The chemical problem at this site is to cover a patch of nonpolar side chains while accommodating the acidic residues and loop backbone beside it, which pay a price if they lose water without gaining a partner. The target is a response regulatory domain-containing protein from Pseudomonas, and the binder is a 64-residue helical minibinder. All structures here are computed, and each verdict rests on a prediction of the interface, with no affinity measured.

Target sequence: MKPRSLDIQRQILVLEDDPRQRELLTEILTEQGLNVVAVASSDDALAHMDTRGSDTKLVIADVNVPGMLDGLAFAQLAAASWPTVPFIIISGYIDQDLAILPRRAAFLPKPWGVDDLCQLVENLLPRR

Starting binder: MKPLTKSERRERRRFLRRVILRAFERLGVRDPIKAFREMVRGYREGWTEDEIIEYLERRYPRRQ

The target's site combines helical residues, including L46, D50, A73, Q76, L77 and S81, with a loop running from V65 to D70. From the binder's first helix, R12 and L16 lie against target M68, R13 hydrogen-bonds to the loop backbone, and R17 forms salt bridges with target D70 and D97. Binder I20, L21 and F24 meet target L69, Q76 and L77, respectively. The second helix contributes P32, I33, F36 and V40. Each mutant is built on and compared with the reference, the best design so far, which at first is the starting binder. Edits always name binder residues.

R12->Q with I20->L is predicted to be neutral. On the first helix, Q12 still rests against target M68, so that contact does not seem to need a positive charge. L20 trades target L69 for L77, one nonpolar partner for another. Elsewhere, binder R37 gains a salt bridge with target D50, while binder R17 loses touch with target A73. The changes may roughly cancel, and the reference stands.

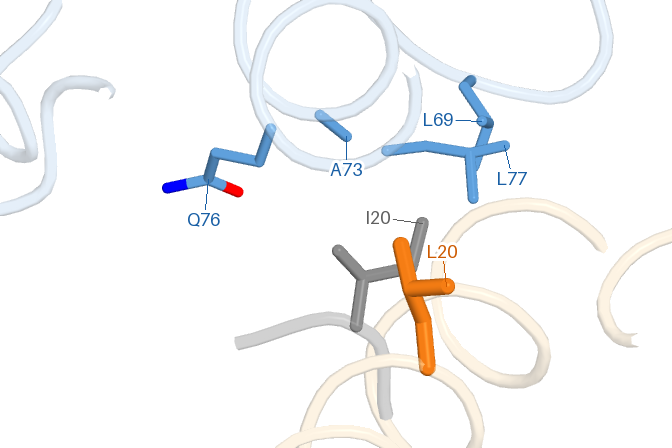
The edit I20->L near target L69, A73, Q76 and L77, with the old side chain in gray, the new one in orange and target residues in blue. The close-ups each come from a single predicted structure, whose polar contacts are dashed; only those that persist from model to model count as bonds in the text.

The mutant combining R12->H and L21->V is predicted to bind worse. It cannot be placed reliably on the target, so only the old contacts offer clues. Histidine is shorter and less flexible than the arginine lying along target M68, and valine may fall short of target Q76. Either could account for the loss.

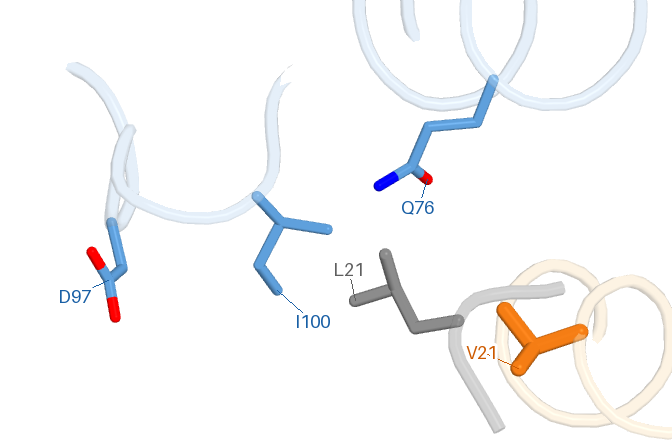
The edit L21->V with target Q76, D97 and I100.

With R13->W, I20->T and I33->W, predicted affinity is much lower, and no dependable binding mode emerges. Tryptophan cannot reproduce the way R13 donates hydrogen bonds to the backbone of target V65 and G67. Threonine brings a hydroxyl to the nonpolar contact with target L69, and a large ring at 33 may not fit beside target L46 and D50.

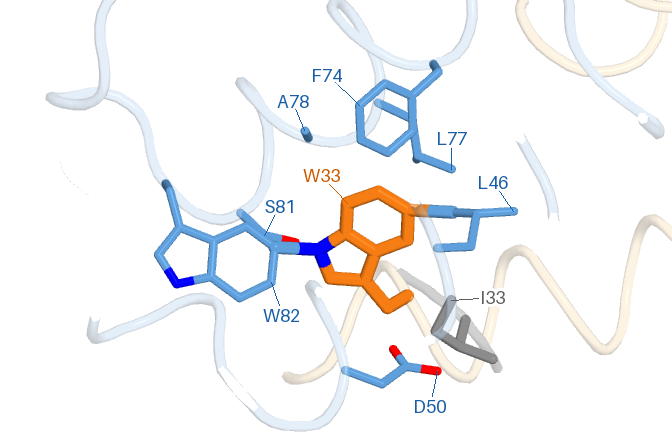
The edit I33->W among target L46, D50, L77, S81 and W82.

Together, R13->L, R17->M and D31->E are predicted to destabilize the complex severely. The binder's placement becomes uncertain, but the chemistry removed is clear: neither leucine nor methionine can supply the arginines' hydrogen bonds to the target loop or salt bridges to target D70 and D97. Glutamate, in the binder loop, retains the negative charge that sits near target D50 in the reference.

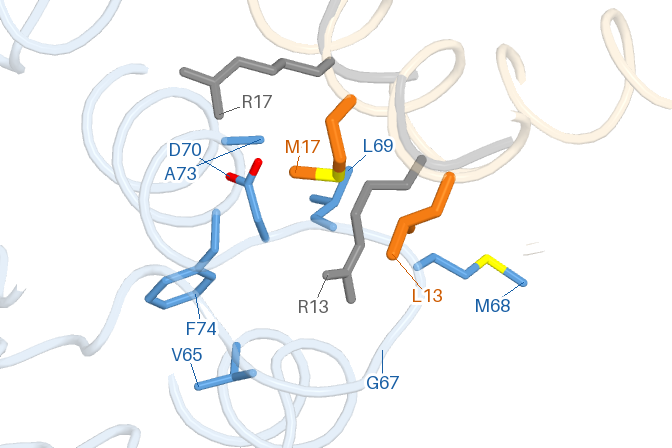
The edits R13->L and R17->M, overlaid on the earlier design's pose, with target V65, G67, L69 and D70.

The pair R13->V and V40->W ranks far lower and yields no trustworthy complex. Valine has no side-chain donor for the target's loop backbone, and tryptophan may crowd target M68, which V40 touches from the second helix. Tryptophan, leucine and valine at 13 have now each accompanied a large loss. That suggests a need for the arginine, although it is never changed alone.

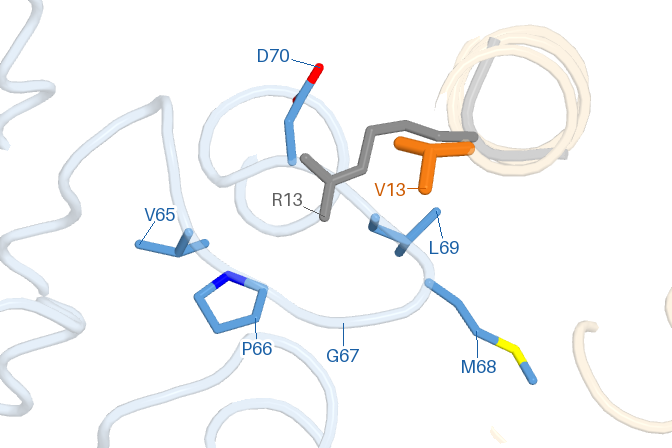
The edit R13->V, overlaid on the earlier design's pose, beside the target loop from V65 to D70.

R30->Q plus I33->D is predicted to be deleterious, leaving the binding geometry unresolved. Binder R30 is a loop residue that only grazes target S81, whereas I33 sits against target L46 and D50. Aspartate there would remove nonpolar surface and put one carboxylate near another, which makes it the likelier cause.

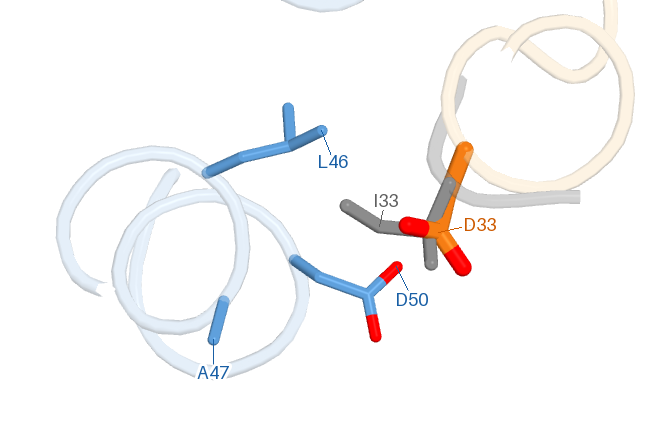
The edit I33->D with target L46, A47 and D50.

Making I20->W, P32->I and F36->W gives a mutant predicted to bind much worse, with no well-defined position on the target. Binder F36 lies at the center of the patch, between target L46, M68, L69 and L77, and I20 shares L69 with it. Enlarging both may overfill the space. The mutant also replaces the proline that begins the second helix and touches target L77, S81 and W82.

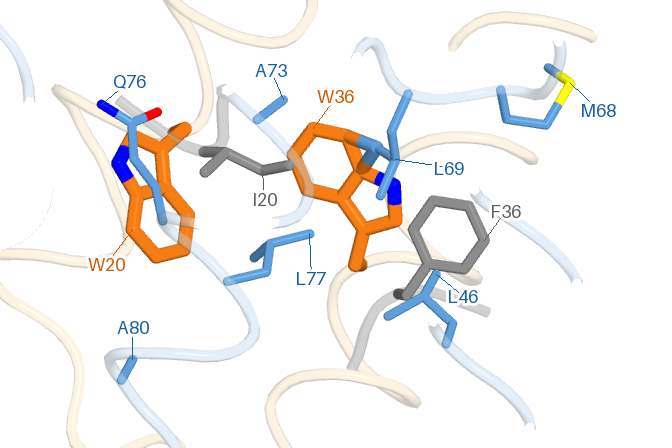
The edits F36->W and I20->W with target L46, M68, L69, Q76 and L77.

For L21->A and P32->G, predicted affinity drops sharply, and the modelled arrangement is too uncertain to interpret. Both edits take material away. Alanine probably cannot reach target Q76, while glycine gives up the ring that meets target L77, S81 and W82 and may loosen the start of the binder's second helix.

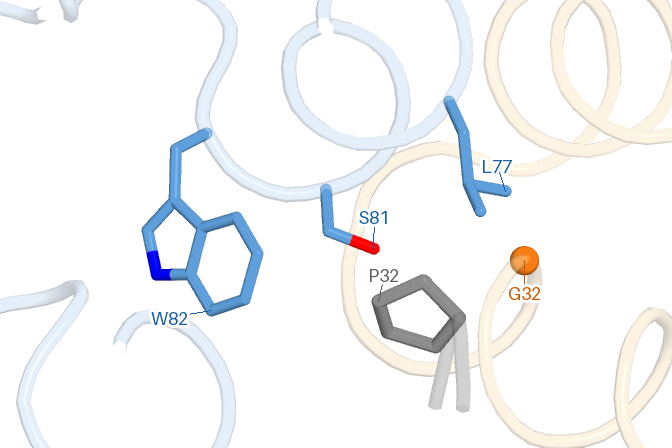
The edit P32->G, overlaid on the earlier design's pose, with target L77, S81 and W82.

R12->V combined with D31->I ranks much lower, again without a reliable placement. Removing the binder's negative charge near target D50 might be expected to help, so the old contacts do not readily explain this result. Valine may cover target M68 poorly, or D31 may stabilize the start of the second helix, as aspartates just before a helix often do.

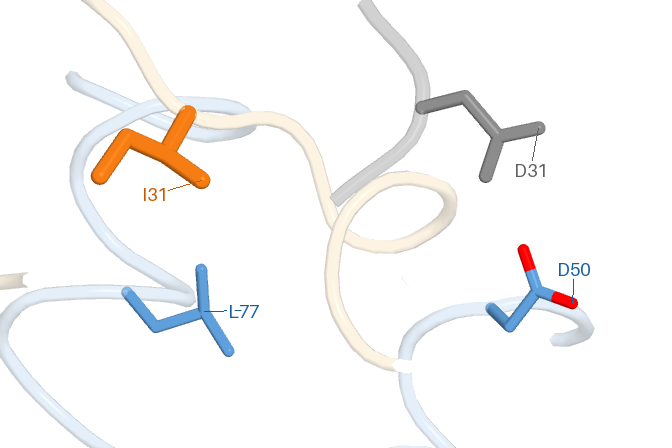
The edit D31->I, overlaid on the earlier design's pose, with target D50 and L77.

The edits D31->R, P32->N and V40->I are predicted to be strongly deleterious, and where the binder sits is unclear. Arginine could in principle attract target D50, but any such benefit is not enough. Asparagine replaces the rigid, nonpolar proline next to target L77 and W82, and isoleucine adds bulk against target M68.

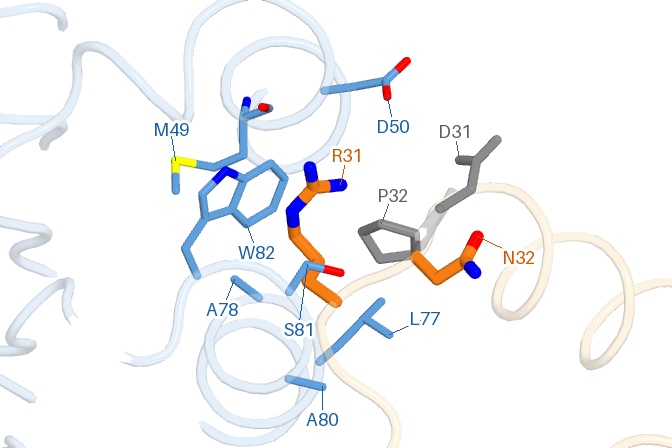
The edits D31->R and P32->N, overlaid on the earlier design's pose, with target D50, L77, S81 and W82.

With R17->Q, I20->L and D50->E, predicted affinity is much higher, and this mutant becomes the reference. Q17 gives up the salt bridges to target D70 and D97, but hydrogen-bonds to the backbone of D70 and lies against target L69 and A73. L20 now spans target L69 and L77. Binder position 50, on the third helix, makes no lasting contact before or after. Nearby, binder R13 picks up target M68, binder R37 pairs with target D50, and binder P32 moves from target L77 and W82 toward A80.

A compact, neutral amide may fit beside the target loop better than arginine does. Since I20->L also appears in the neutral first mutant, R17->Q is a plausible source of the gain, but the edits are not separated.

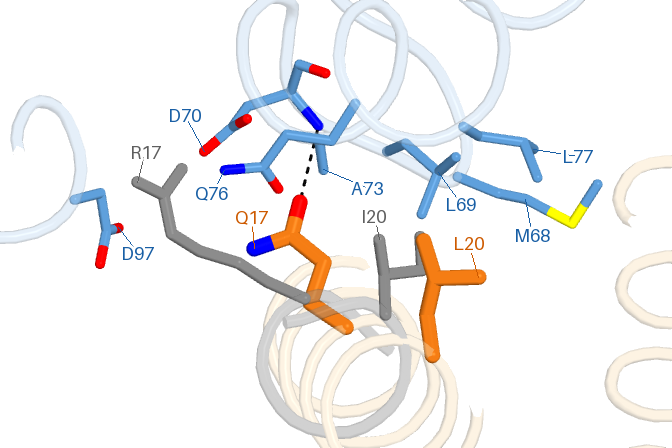
The edits R17->Q and I20->L with target L69, D70, A73, L77 and D97.

Adding L21->Y and R37->Y is predicted to stabilize the complex further. In the reference, L21 no longer makes steady contact, whereas the longer tyrosine reaches target Q76 and hydrogen-bonds to it. On the second helix, Y37 forfeits the salt bridge with target D50 and only brushes target L46, A47 and D50. Binder I33 gains contacts with target M49 and L77, and its backbone hydrogen-bonds to target S81. The new bonds and closer fit apparently outweigh the lost ion pair, and both tyrosines are carried forward.

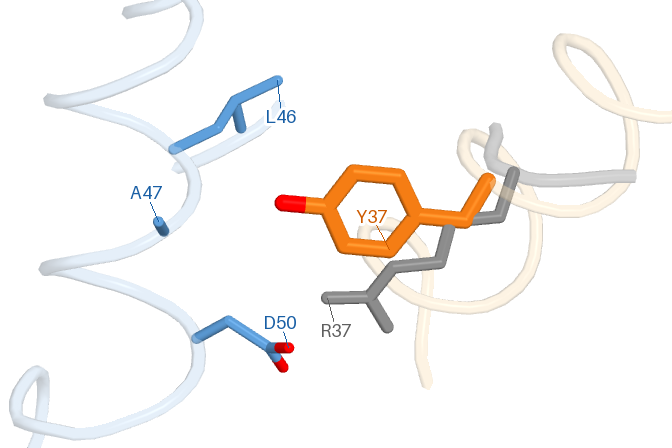
The edit R37->Y with target L46, A47 and D50.

The mutant with R12->I, F24->G and Y37->L is predicted to bind far worse and has no credible docked arrangement. Glycine removes the ring that covers target L77 and tends to weaken a helix, making it a natural suspect. However, isoleucine also changes the contact with target M68, and leucine alters the edge near target L46, so the blame cannot be assigned.

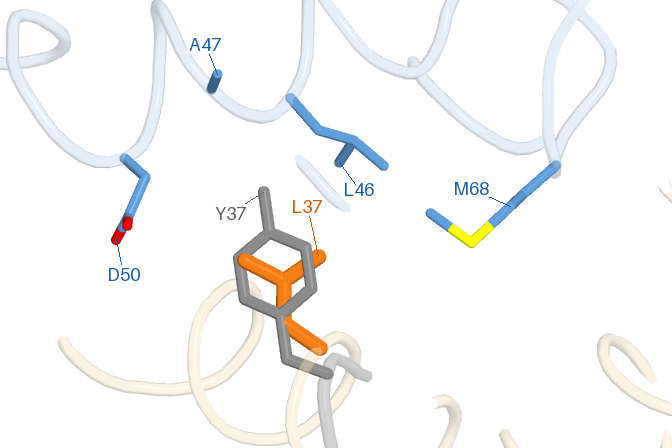
The edit Y37->L with target L46, A47, D50 and M68.

G28->Y together with V40->A ranks higher and takes over as the reference. Position 28, in the binder loop, has no sustained contact with the target as either residue, and A40 touches target M68 just as valine does. The contacts therefore do not explain the gain. A smaller side chain may leave M68 more room, which would agree with the losses in mutants carrying tryptophan or isoleucine at 40, but Y28 could also act through the binder's own structure.

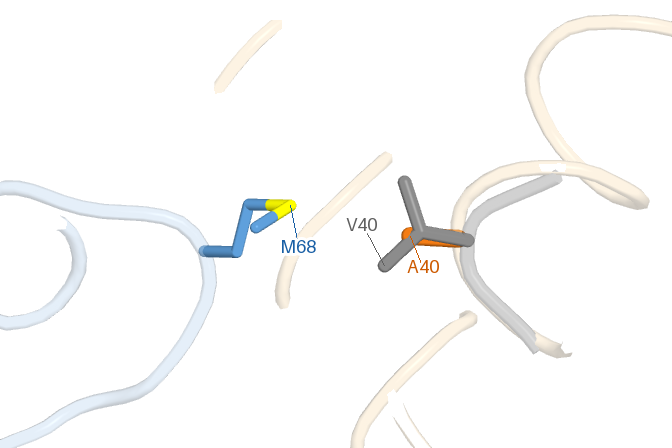
The edit V40->A beside target M68.

Y21->F, I33->V and Y37->N are together predicted to destabilize the complex markedly. F21 lies against target A73 and Q76 but lacks the hydroxyl for the hydrogen bond. V33 keeps target L46 and gains W82, yet loses M49, D50, L77 and S81, including the backbone hydrogen bond. N37 loses the contact that Y37 makes with target L46 in the reference. Each edit gives something up, so the loss may well be shared.

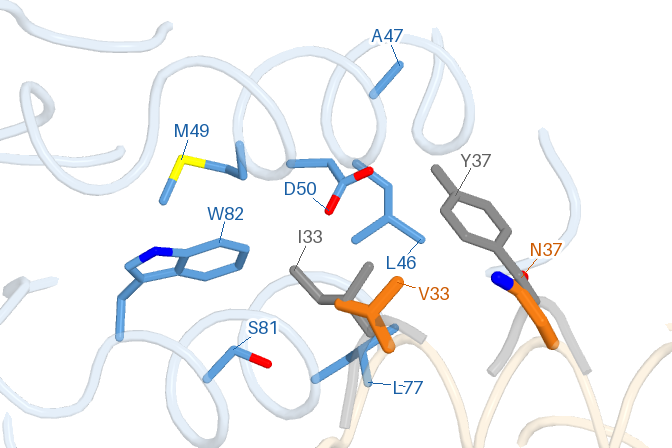
The edits I33->V and Y37->N with target L46, M49, D50, L77, S81 and W82.

After Y21->T and P32->R, predicted affinity is far lower. Threonine has a hydroxyl but appears too short to reach target Q76. Arginine only skims target L77 and A80, where proline sits snugly against target A80 and S81. The binder shifts as a whole, and its L20 loses target L77, its I33 loses the hydrogen bond to target S81, and its Y37 loses target L46. The replaced residues seem to help hold their neighbors in position.

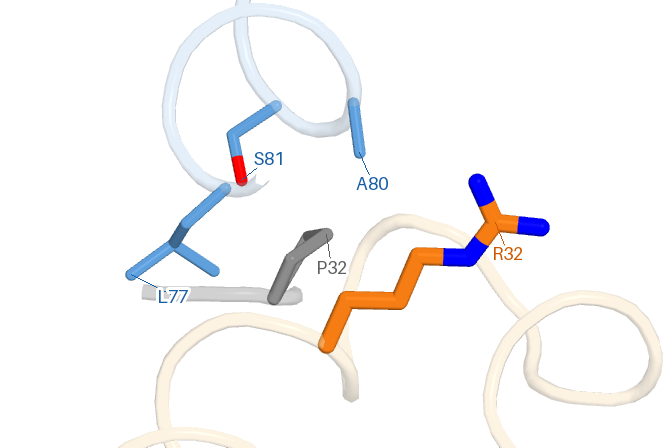
The edit P32->R with target L77, A80 and S81.

The best design is thus the reference carrying R17->Q, I20->L, L21->Y, G28->Y, R37->Y, V40->A and D50->E. It is predicted to bind far better than the starting binder, and its interface is modelled with confidence.

Final binder: MKPLTKSERRERRRFLQRVLYRAFERLYVRDPIKAFYEMARGYREGWTEEEIIEYLERRYPRRQ

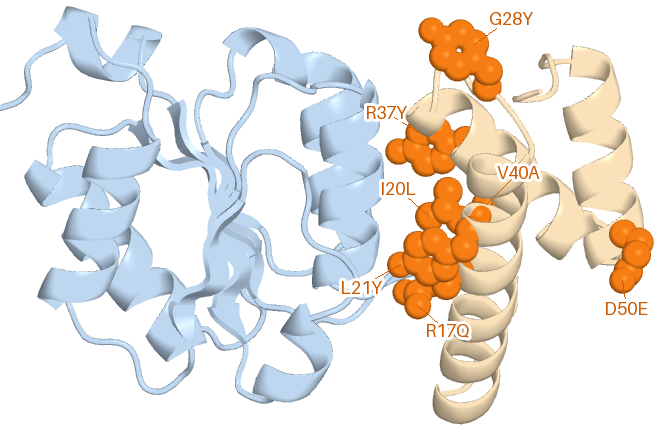
The whole final complex, with the target in pale blue, the binder in pale orange and side chains that differ from the start as orange spheres.

The predictions favor a closely fitted nonpolar core, although each preference is inferred from edits made in combination. Binder F36 occupies the space between target L46, M68, L69 and L77. L20 and F24 cover target L77, I33 reaches from target L46 to S81, and P32 fits against target A80 and S81. Target M68 is flanked by binder L16, a small residue at 40 and a long, flexible one at 12, where arginine or glutamine appears acceptable.

Around that core, the predictions favor well-placed hydrogen bonds: arginine at 13 for the backbone of target V65, G67 and L69, glutamine at 17 for the backbone of target D70, and tyrosine at 21 for target Q76. The starting salt bridges appear dispensable, and tyrosine at 37 can rest on target L46 instead of pairing with D50. They disfavor nonpolar replacements for R13, extra bulk at 33, 36 or 40, a smaller or acidic residue at 33, short side chains at 21 or 24, and replacing the D31 and P32 that lead into the second helix.